Researcher: The target is a resolvase/invertase-type recombinase catalytic domain-containing protein from Streptomyces.

Target sequence: MRPPSGTPLAFIYDRCATDRKVILRLRLDACRAQAEELGWEIAGEWVDDGDNALTNDRRPAFDSMCDVMAEYGRARLVLCLVHDWDRIARDGIASSVLRRRVMLAGGHCETASGESDDHAPGALATPSVRVP

Starting nanobody, numbered sequentially: QVQLQESGGGLVQAGDSLRLSCAASGRDVDNVNMGWFRQAPGKEREFVAASTGDTIYADSVKGRFTISRNNAKNTVYLQMNSLKPEDTAVYYCVAFPKNFVPSYITPIVVRYWGQGTQVTVSS

Computed backbone of the complex, before any changes:
């Protein structure tokens, strides 16, 4: 049996400190709108909030997202979709660690504005920002 | 394997309450989280609520619906208060793996579906 190919499955991720629910909804809506514009399917939304949004090493929703991505990434293209790179981490080292976890789960990261760290759709040797 | 059996649907009037139940059985019942989806006529299936150790609700039902679980019976309940005609749908009990702890899910991540129970809310 041959799985469908070419249609990415997007895993929407956000982190949001306490009491920022309106901003969170706007960012999640922007991610959904981007996925719909590009014809991607959406697996769900994973959100680390409260105290979990403030750490770089304890992110239970991010951890769960990576587990689900690893399961589906065996058969289809998977990616983590965030509003902006700060949703992963503001710190560059922490961002690199978390993005590598997405890569090890079989995917890559994209932003709602179309930036991508996918370095190898058969071409790129290193991670790069997607060029329009 | 997990088998899901819903009950409690029916016809009610706007403003009424209704409680849905879903009993889970099978060898994998200890390895799943449970929840509810619904499908209104002519619409796609949409997430309603899930019990993952915490409770998660779609925005459209927050404050009106409550999910709860009886672990001894492997049963989840959906208490639906202040029902509106827009809540008319087939309600499906769902199960998905425990390591899947999303804040919102789509049908793609659902592992097991019940057969559905009709809820009709008349004005």
């Amino acid at each position: 049996m041959r799985p469908p190919s070419g249609t990415p499955l997007a895993f929407i991720y956000d982190r949001c400190a306490t009491d920022r629910k309106v901003i969170l909804r706007l960012r999640l809506d922007a991610c959904r709108a981007q996925a719909e514009e590009l014809g991607w399917e959406i697996a769900g939304e994973w959100v680390d909030d409260g105290d979990n949004a403030l750490t770089n090493d304890r992110r239970p929703a991010f951890d769960s997202m990576c587990d689900v991505m690893a399961e589906y990434g065996r058969a289809r293209l998977v990616l983590c979709l965030v509003h902006d790179w700060d949703r992963i981490a503001r710190d560059g080292i922490a961002s690199s660690v978390l993005r590598r976890r997405v890569m090890l789960a079989g995917g890559h990261c994209e932003t709602a504005s179309g930036e991508s760290d996918d370095h190898a759709p058969g071409a790129l040797a290193t991670p790069s920002v997607r060029v329009p | 394997q997990v088998q899901l059996q819903e009950s409690g649907g029916g016809l009610v009037q706007a403003g009424d309450s209704l409680r849905l139940s879903c009993a889970a059985s099978g060898r994998d019942v200890d390895n799943v989280n449970m929840g509810w989806f619904r499908q209104a006529p002519g619409k796609e299936r949409e997430f309603v609520a899930a019990s993952t150790g915490d409770t998660i609700y779609a925005d459209s039902v927050k404050g009106r619906f409550t999910i709860s679980r009886n672990n001894a019976k492997n049963t989840v309940y959906l208490q639906m208060n202040s029902l509106k005609p827009e809540d008319t749908a087939v309600y499906y009990c769902v199960a998905f793996p425990k390591n899947f702890v999303p804040s919102y899910i789509t049908p793609i991540v659902v592992r097991y579906w019940g057969q559905g129970t009709q809820v009709t809310v008349s004005s």

Modeller: All the structures and binding outcomes here are computed, not measured.

Researcher: What does p.Pro102Phe/p.Tyr104Met/p.Ile105Val/p.Arg111Gly do in the binder's CDR3?

Modeller: It is predicted to be strongly deleterious. In the parent, Pro102 rests on target Trp46, Tyr104 lies against target Glu45, and Arg111 forms a salt bridge with target Glu71. The candidate has no reliable pose, and no single edit can be blamed.

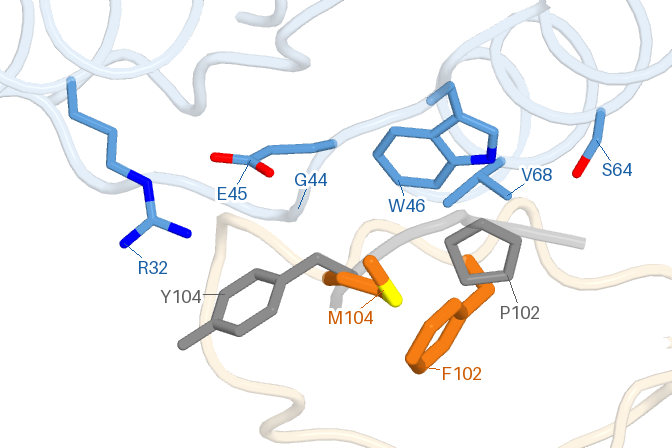
Edits p.Tyr104Met/p.Pro102Phe on the parent's pose near target Glu45 and Trp46, with old side chains gray, new ones orange and target residues blue. The close-ups each come from a single predicted structure, whose polar contacts are dashed; some don't hold up in repeat predictions, and the text doesn't count them.

Researcher: What about p.Phe100Gly?

Modeller: The candidate is predicted to bind more weakly. Phe100 covers Val68 on a target helix, and glycine leaves the pose uncertain, perhaps because this parent depends on that hydrophobic contact.

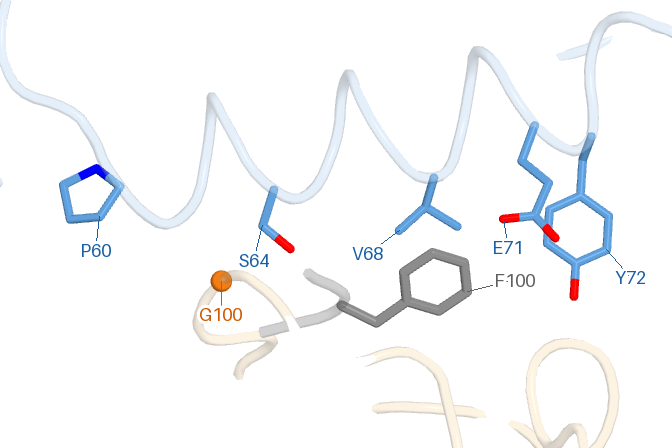
Edit p.Phe100Gly on the parent's pose near target Ser64 and Val68.

Researcher: And p.Phe100Ile/p.Val101Leu/p.Ile105Ala/p.Thr106Arg?

Modeller: The modelled interface deteriorates sharply, with no dependable pose. Besides changing Phe100, this replaces Val101, which touches target Ser64, and Thr106, which hydrogen-bonds to the backbone of target Ile42 and Ala43. Arginine may fit poorly there, but its effect is not isolated.

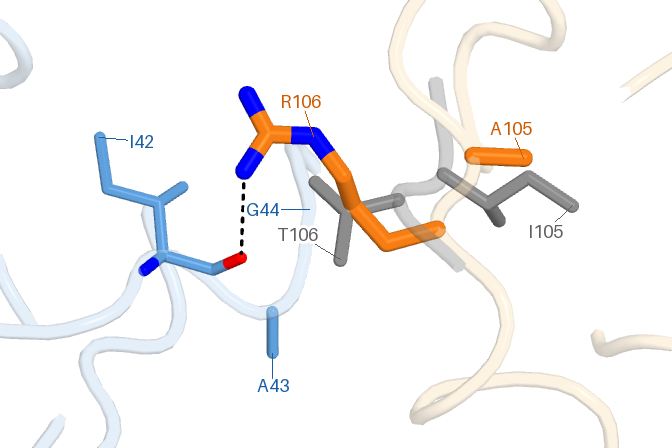
Edits p.Thr106Arg/p.Ile105Ala beside target Ile42, Ala43 and Gly44.

Researcher: How does p.Asn99Phe/p.Tyr104Glu/p.Thr106Asn/p.Arg111Gly fare?

Modeller: It is predicted to be deleterious. Asn99 has a backbone hydrogen bond to target Ser64 in the parent, but the new contacts are unresolved. Placing an acid beside target Glu45 while removing the partner of target Glu71 could be costly.

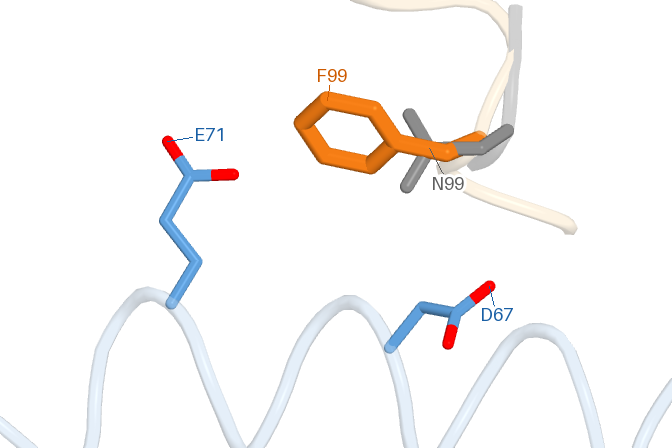
Edit p.Asn99Phe on the parent's pose near target Asp67 and Glu71.

Researcher: What comes of p.Asp28Thr/p.Asn99Tyr/p.Phe100Val/p.Ile105Val?

Modeller: The set is predicted to be neutral, so the parent stays. The pose shifts: Tyr99 lies on target Pro60, Ala61 and Ser64, Val100 meets target Trp46, and Val101 pairs with the backbone of target Glu45. Binder Asp59, in CDR2, loses its salt bridge to target Arg25, and Pro102 leaves target Trp46. Gains and losses seem to cancel.

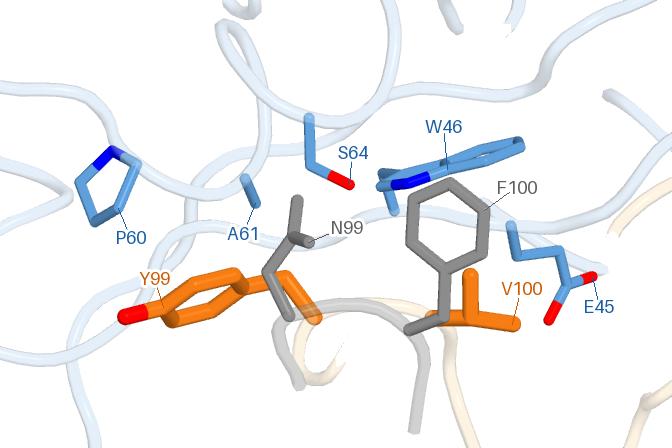
Edits p.Asn99Tyr/p.Phe100Val near target Trp46, Pro60 and Ser64, with the parent laid onto the new pose.

Researcher: What does p.Thr106Asp do?

Modeller: This candidate is predicted to bind much more weakly and has no clear pose. Threonine can donate a hydrogen bond to the target loop's backbone while nestling against it. A charged aspartate cannot donate that bond, which may explain the loss.

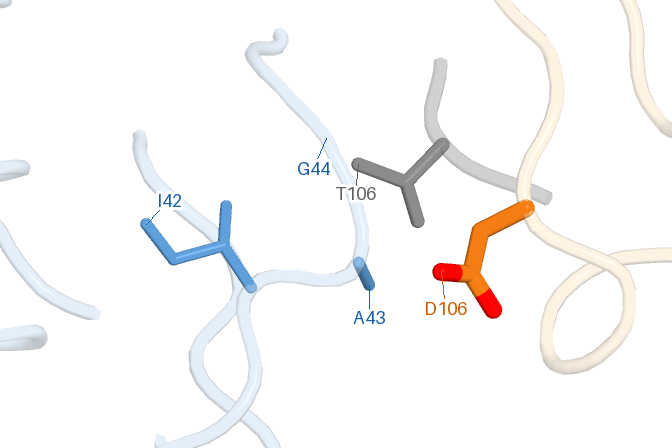
Edit p.Thr106Asp beside target Ile42 and Ala43.

Researcher: And p.Thr106Met?

Modeller: The modelled interface deteriorates, and the placement is again uncertain. Methionine is uncharged, but it is longer and lacks a hydroxyl. The target's Ile42 and Ala43 appear to suit threonine's compact shape and hydrogen bonding together.

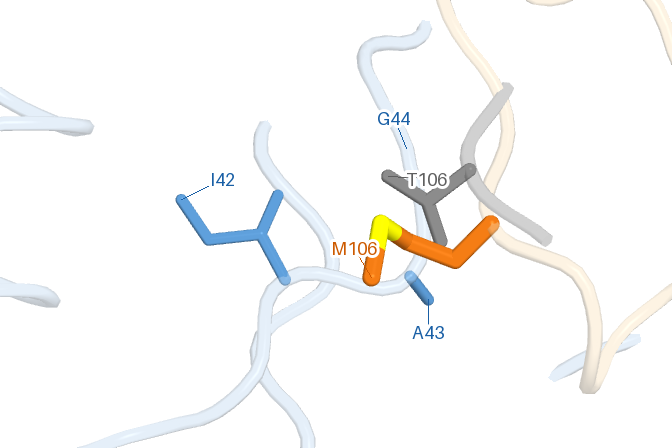
Edit p.Thr106Met beside target Ile42 and Ala43.

Researcher: What happens with p.Asp59Tyr/p.Phe100Met/p.Pro102Tyr/p.Tyr104Arg?

Modeller: Binding is predicted to be weaker. The edits remove the acid facing target Arg25 and replace side chains resting on target Val68, Trp46 and Glu45. With no trustworthy pose, the cause remains open.

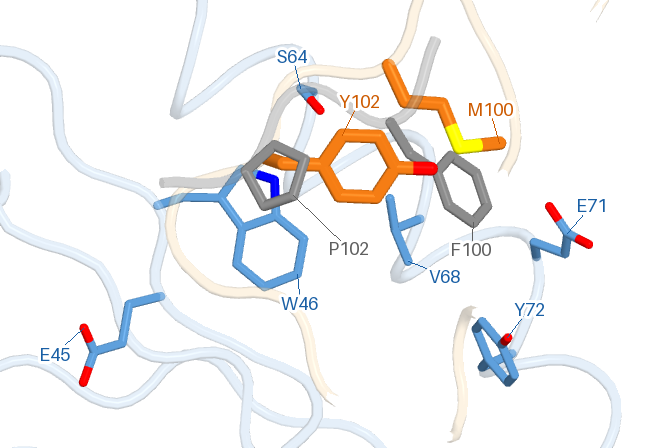
Edits p.Phe100Met/p.Pro102Tyr on the parent's pose near target Trp46 and Val68.

Researcher: How about p.Ser103Pro?

Modeller: It is predicted to be highly deleterious. Ser103 touches target Val47 and pairs backbone to backbone with Glu45 on the same target strand. Proline has no amide hydrogen and restricts the chain, so it probably disrupts that pairing. No convincing pose emerges.

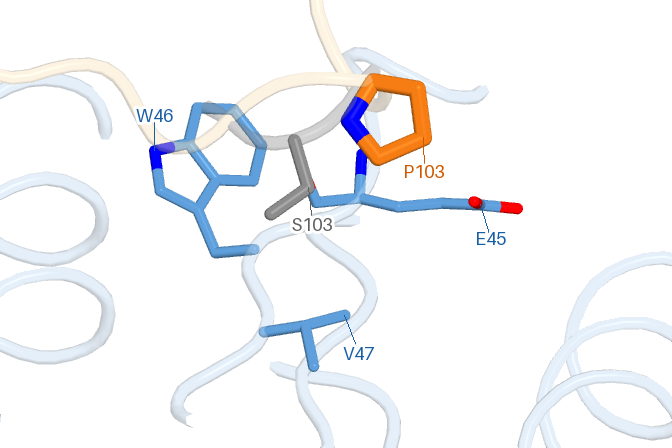
Edit p.Ser103Pro on the parent's pose beside target Glu45, Trp46 and Val47.

Researcher: What does p.Lys98Trp do?

Modeller: The modelled interface improves, and this becomes the parent. Lys98 has no consistent contact, whereas tryptophan settles on target Val68, a nonpolar surface suited to its broad ring. That apparently outweighs losing Phe100's contact there, the salt bridge from Asp59, and the hydrogen bond from Val101 to target Ser64.

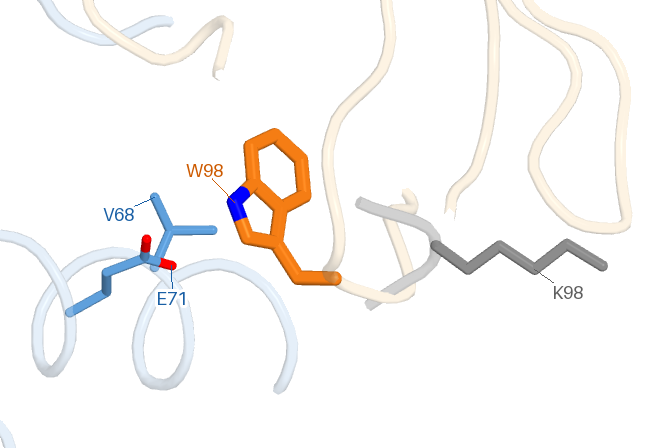
Edit p.Lys98Trp near target Val68 and Glu71.

Researcher: And p.Pro102Phe on that parent?

Modeller: The candidate is predicted to bind more tightly and is carried forward. Both residues contact target Trp46, but phenylalanine offers a larger, aromatic face, and binder Ile105 now reaches that tryptophan too. The same edit appeared in the first candidate, so a losing combination can contain an edit that helps in another setting.

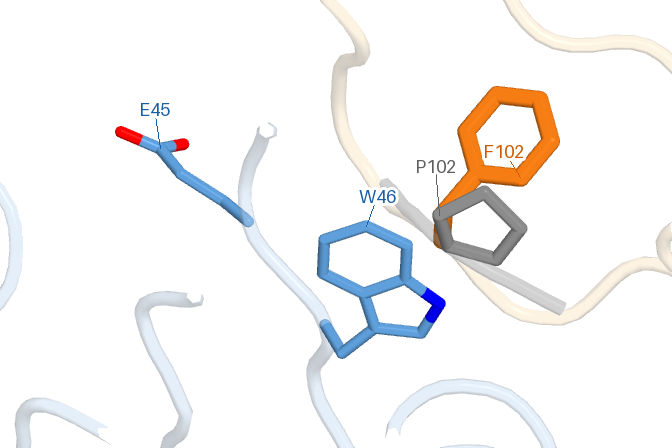
Edit p.Pro102Phe beside target Glu45 and Trp46.

Researcher: What about p.Trp98Ile?

Modeller: It is predicted to be deleterious. In this parent, Trp98 spans target Val68, Glu71 and Tyr72. Isoleucine holds none of them steadily, and binder Val109 also loses target Val68 and Tyr72. Hydrophobicity alone seems insufficient without the ring's reach.

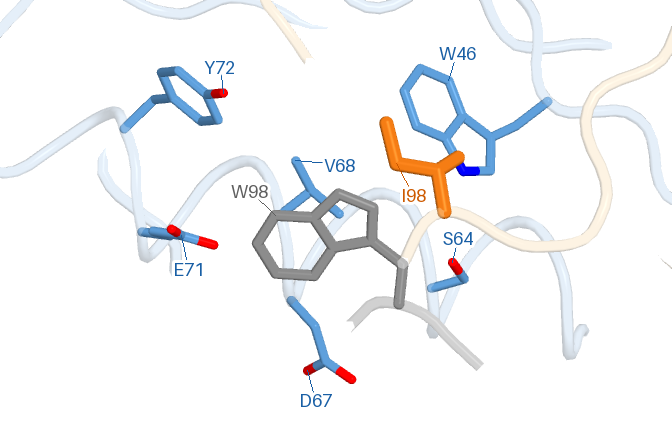
Edit p.Trp98Ile near target Val68, Glu71 and Tyr72.

Researcher: How does p.Val29Phe/p.Thr55Gly/p.Phe96Trp/p.Phe100Gly fare?

Modeller: The modelled interface improves greatly, making this the parent. Positions 29 in CDR1, 55 in CDR2 and 96 in CDR3 have no stable target contact before or after, and position 100 only grazes target Ser64 either way. Yet Val101 gains a backbone hydrogen bond to target Trp46, and Ser103 settles against target Glu45.

The loop may be seating better, though no edit can take individual credit. Glycine at 100, unfavorable earlier, may be affordable now that Trp98 covers target Val68.

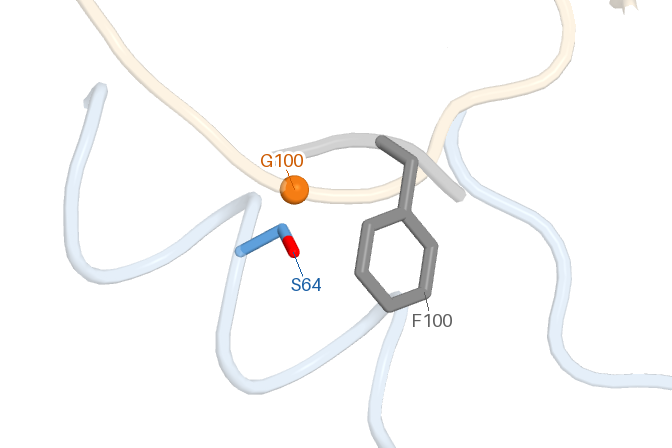
Edit p.Phe100Gly near target Ser64.

Researcher: What does p.Tyr104Asn do?

Modeller: It is predicted to be neutral and is not kept. The backbone bond to target Glu45 survives, while the packing of positions 103 and 104 against it disappears. New hydrogen bonds, from Trp98 to target Tyr72 and from Ser103 to target Val47's backbone, may compensate.

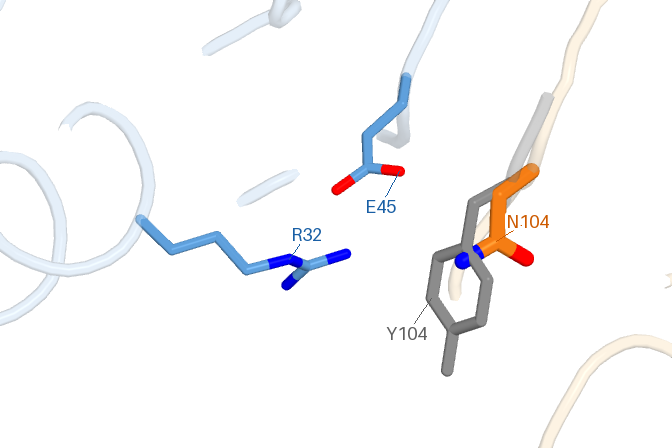
Edit p.Tyr104Asn near target Arg32 and Glu45.

Researcher: And p.Gly100Gln/p.Phe102Lys/p.Tyr104Arg/p.Val109Ile?

Modeller: This candidate is predicted to bind far more weakly. Lys102 trades the aromatic contact with target Trp46 for a salt bridge to target Asp49 and a backbone bond to target Val47. Ile109 extends valine's contacts to target Trp46 and Val68, Arg104 keeps its backbone pairing, and Gln100 scarcely engages. However, Val101 loses its bonds to target Trp46 and Ser64 and its contact with target Ala61. The additions seem not to repay these losses.

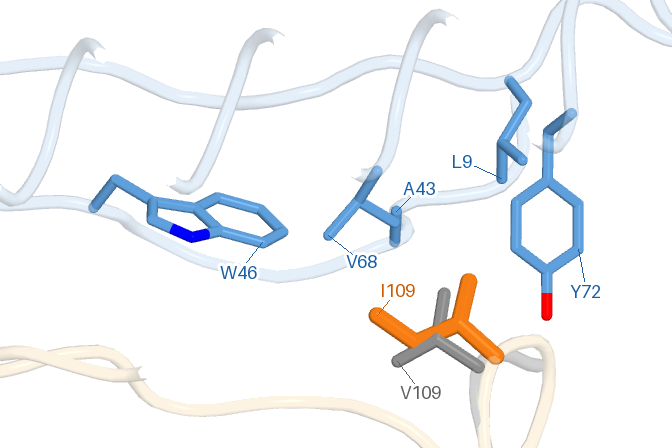
Edit p.Val109Ile among target Ala43, Trp46, Val68 and Tyr72.

Researcher: What about p.Gly100Trp?

Modeller: The modelled interface deteriorates severely. Tryptophan reaches target Val68, which glycine does not, but Val101 comes away from target Pro60 and Ser103 stops packing against target Glu45. With Trp98 already present, another large ring may push the loop out of position.

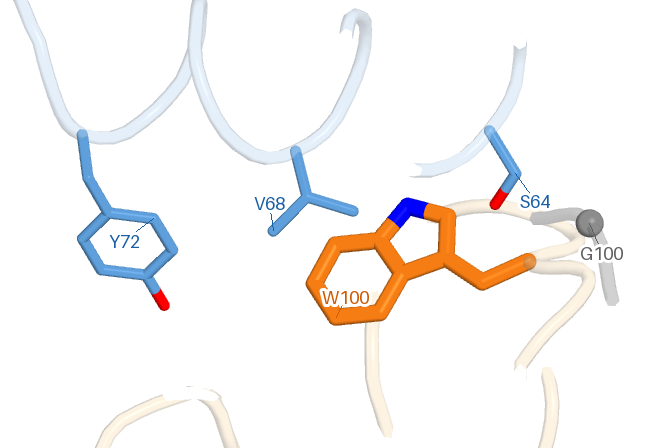
Edit p.Gly100Trp near target Ser64, Val68 and Tyr72.

Researcher: Which design comes out best?

Modeller: The one carrying p.Val29Phe/p.Thr55Gly/p.Phe96Trp/p.Lys98Trp/p.Phe100Gly/p.Pro102Phe. It is predicted to bind much more tightly than the start, with a confidently modelled interface.

Its sequence is: QVQLQESGGGLVQAGDSLRLSCAASGRDFDNVNMGWFRQAPGKEREFVAASTGDGIYADSVKGRFTISRNNAKNTVYLQMNSLKPEDTAVYYCVAWPWNGVFSYITPIVVRYWGQGTQVTVSS

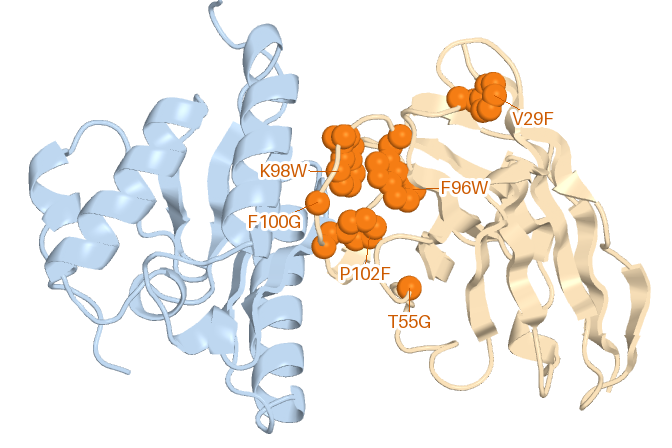
The whole complex, with the target pale blue, the binder pale orange and side chains that differ from the start as orange spheres.

Researcher: What does this target want from a binder?

Modeller: The predictions favor a CDR3 whose backbone pairs with target Glu45 through positions 103 and 104, with threonine at 106 bonding to the target loop at Ile42 and Ala43. They favor aromatic rings on two nonpolar spots: Trp98 on target Val68, and Phe102, joined by Ile105, on target Trp46.

The best model also sets Val101 against target Pro60 and Ala61, Ile108 against target Leu9, and Val109 against target Ala43 and Tyr72. Its Asp59 again pairs with target Arg25, although an improvement was predicted without that bridge. Position 104 tolerates asparagine as well as tyrosine.

The predictions argue against proline at 103, aspartate or methionine at 106, isoleucine at 98, and tryptophan at 100 once Trp98 and Gly100 are in place. New contacts appear to be a poor trade when they unseat Val101.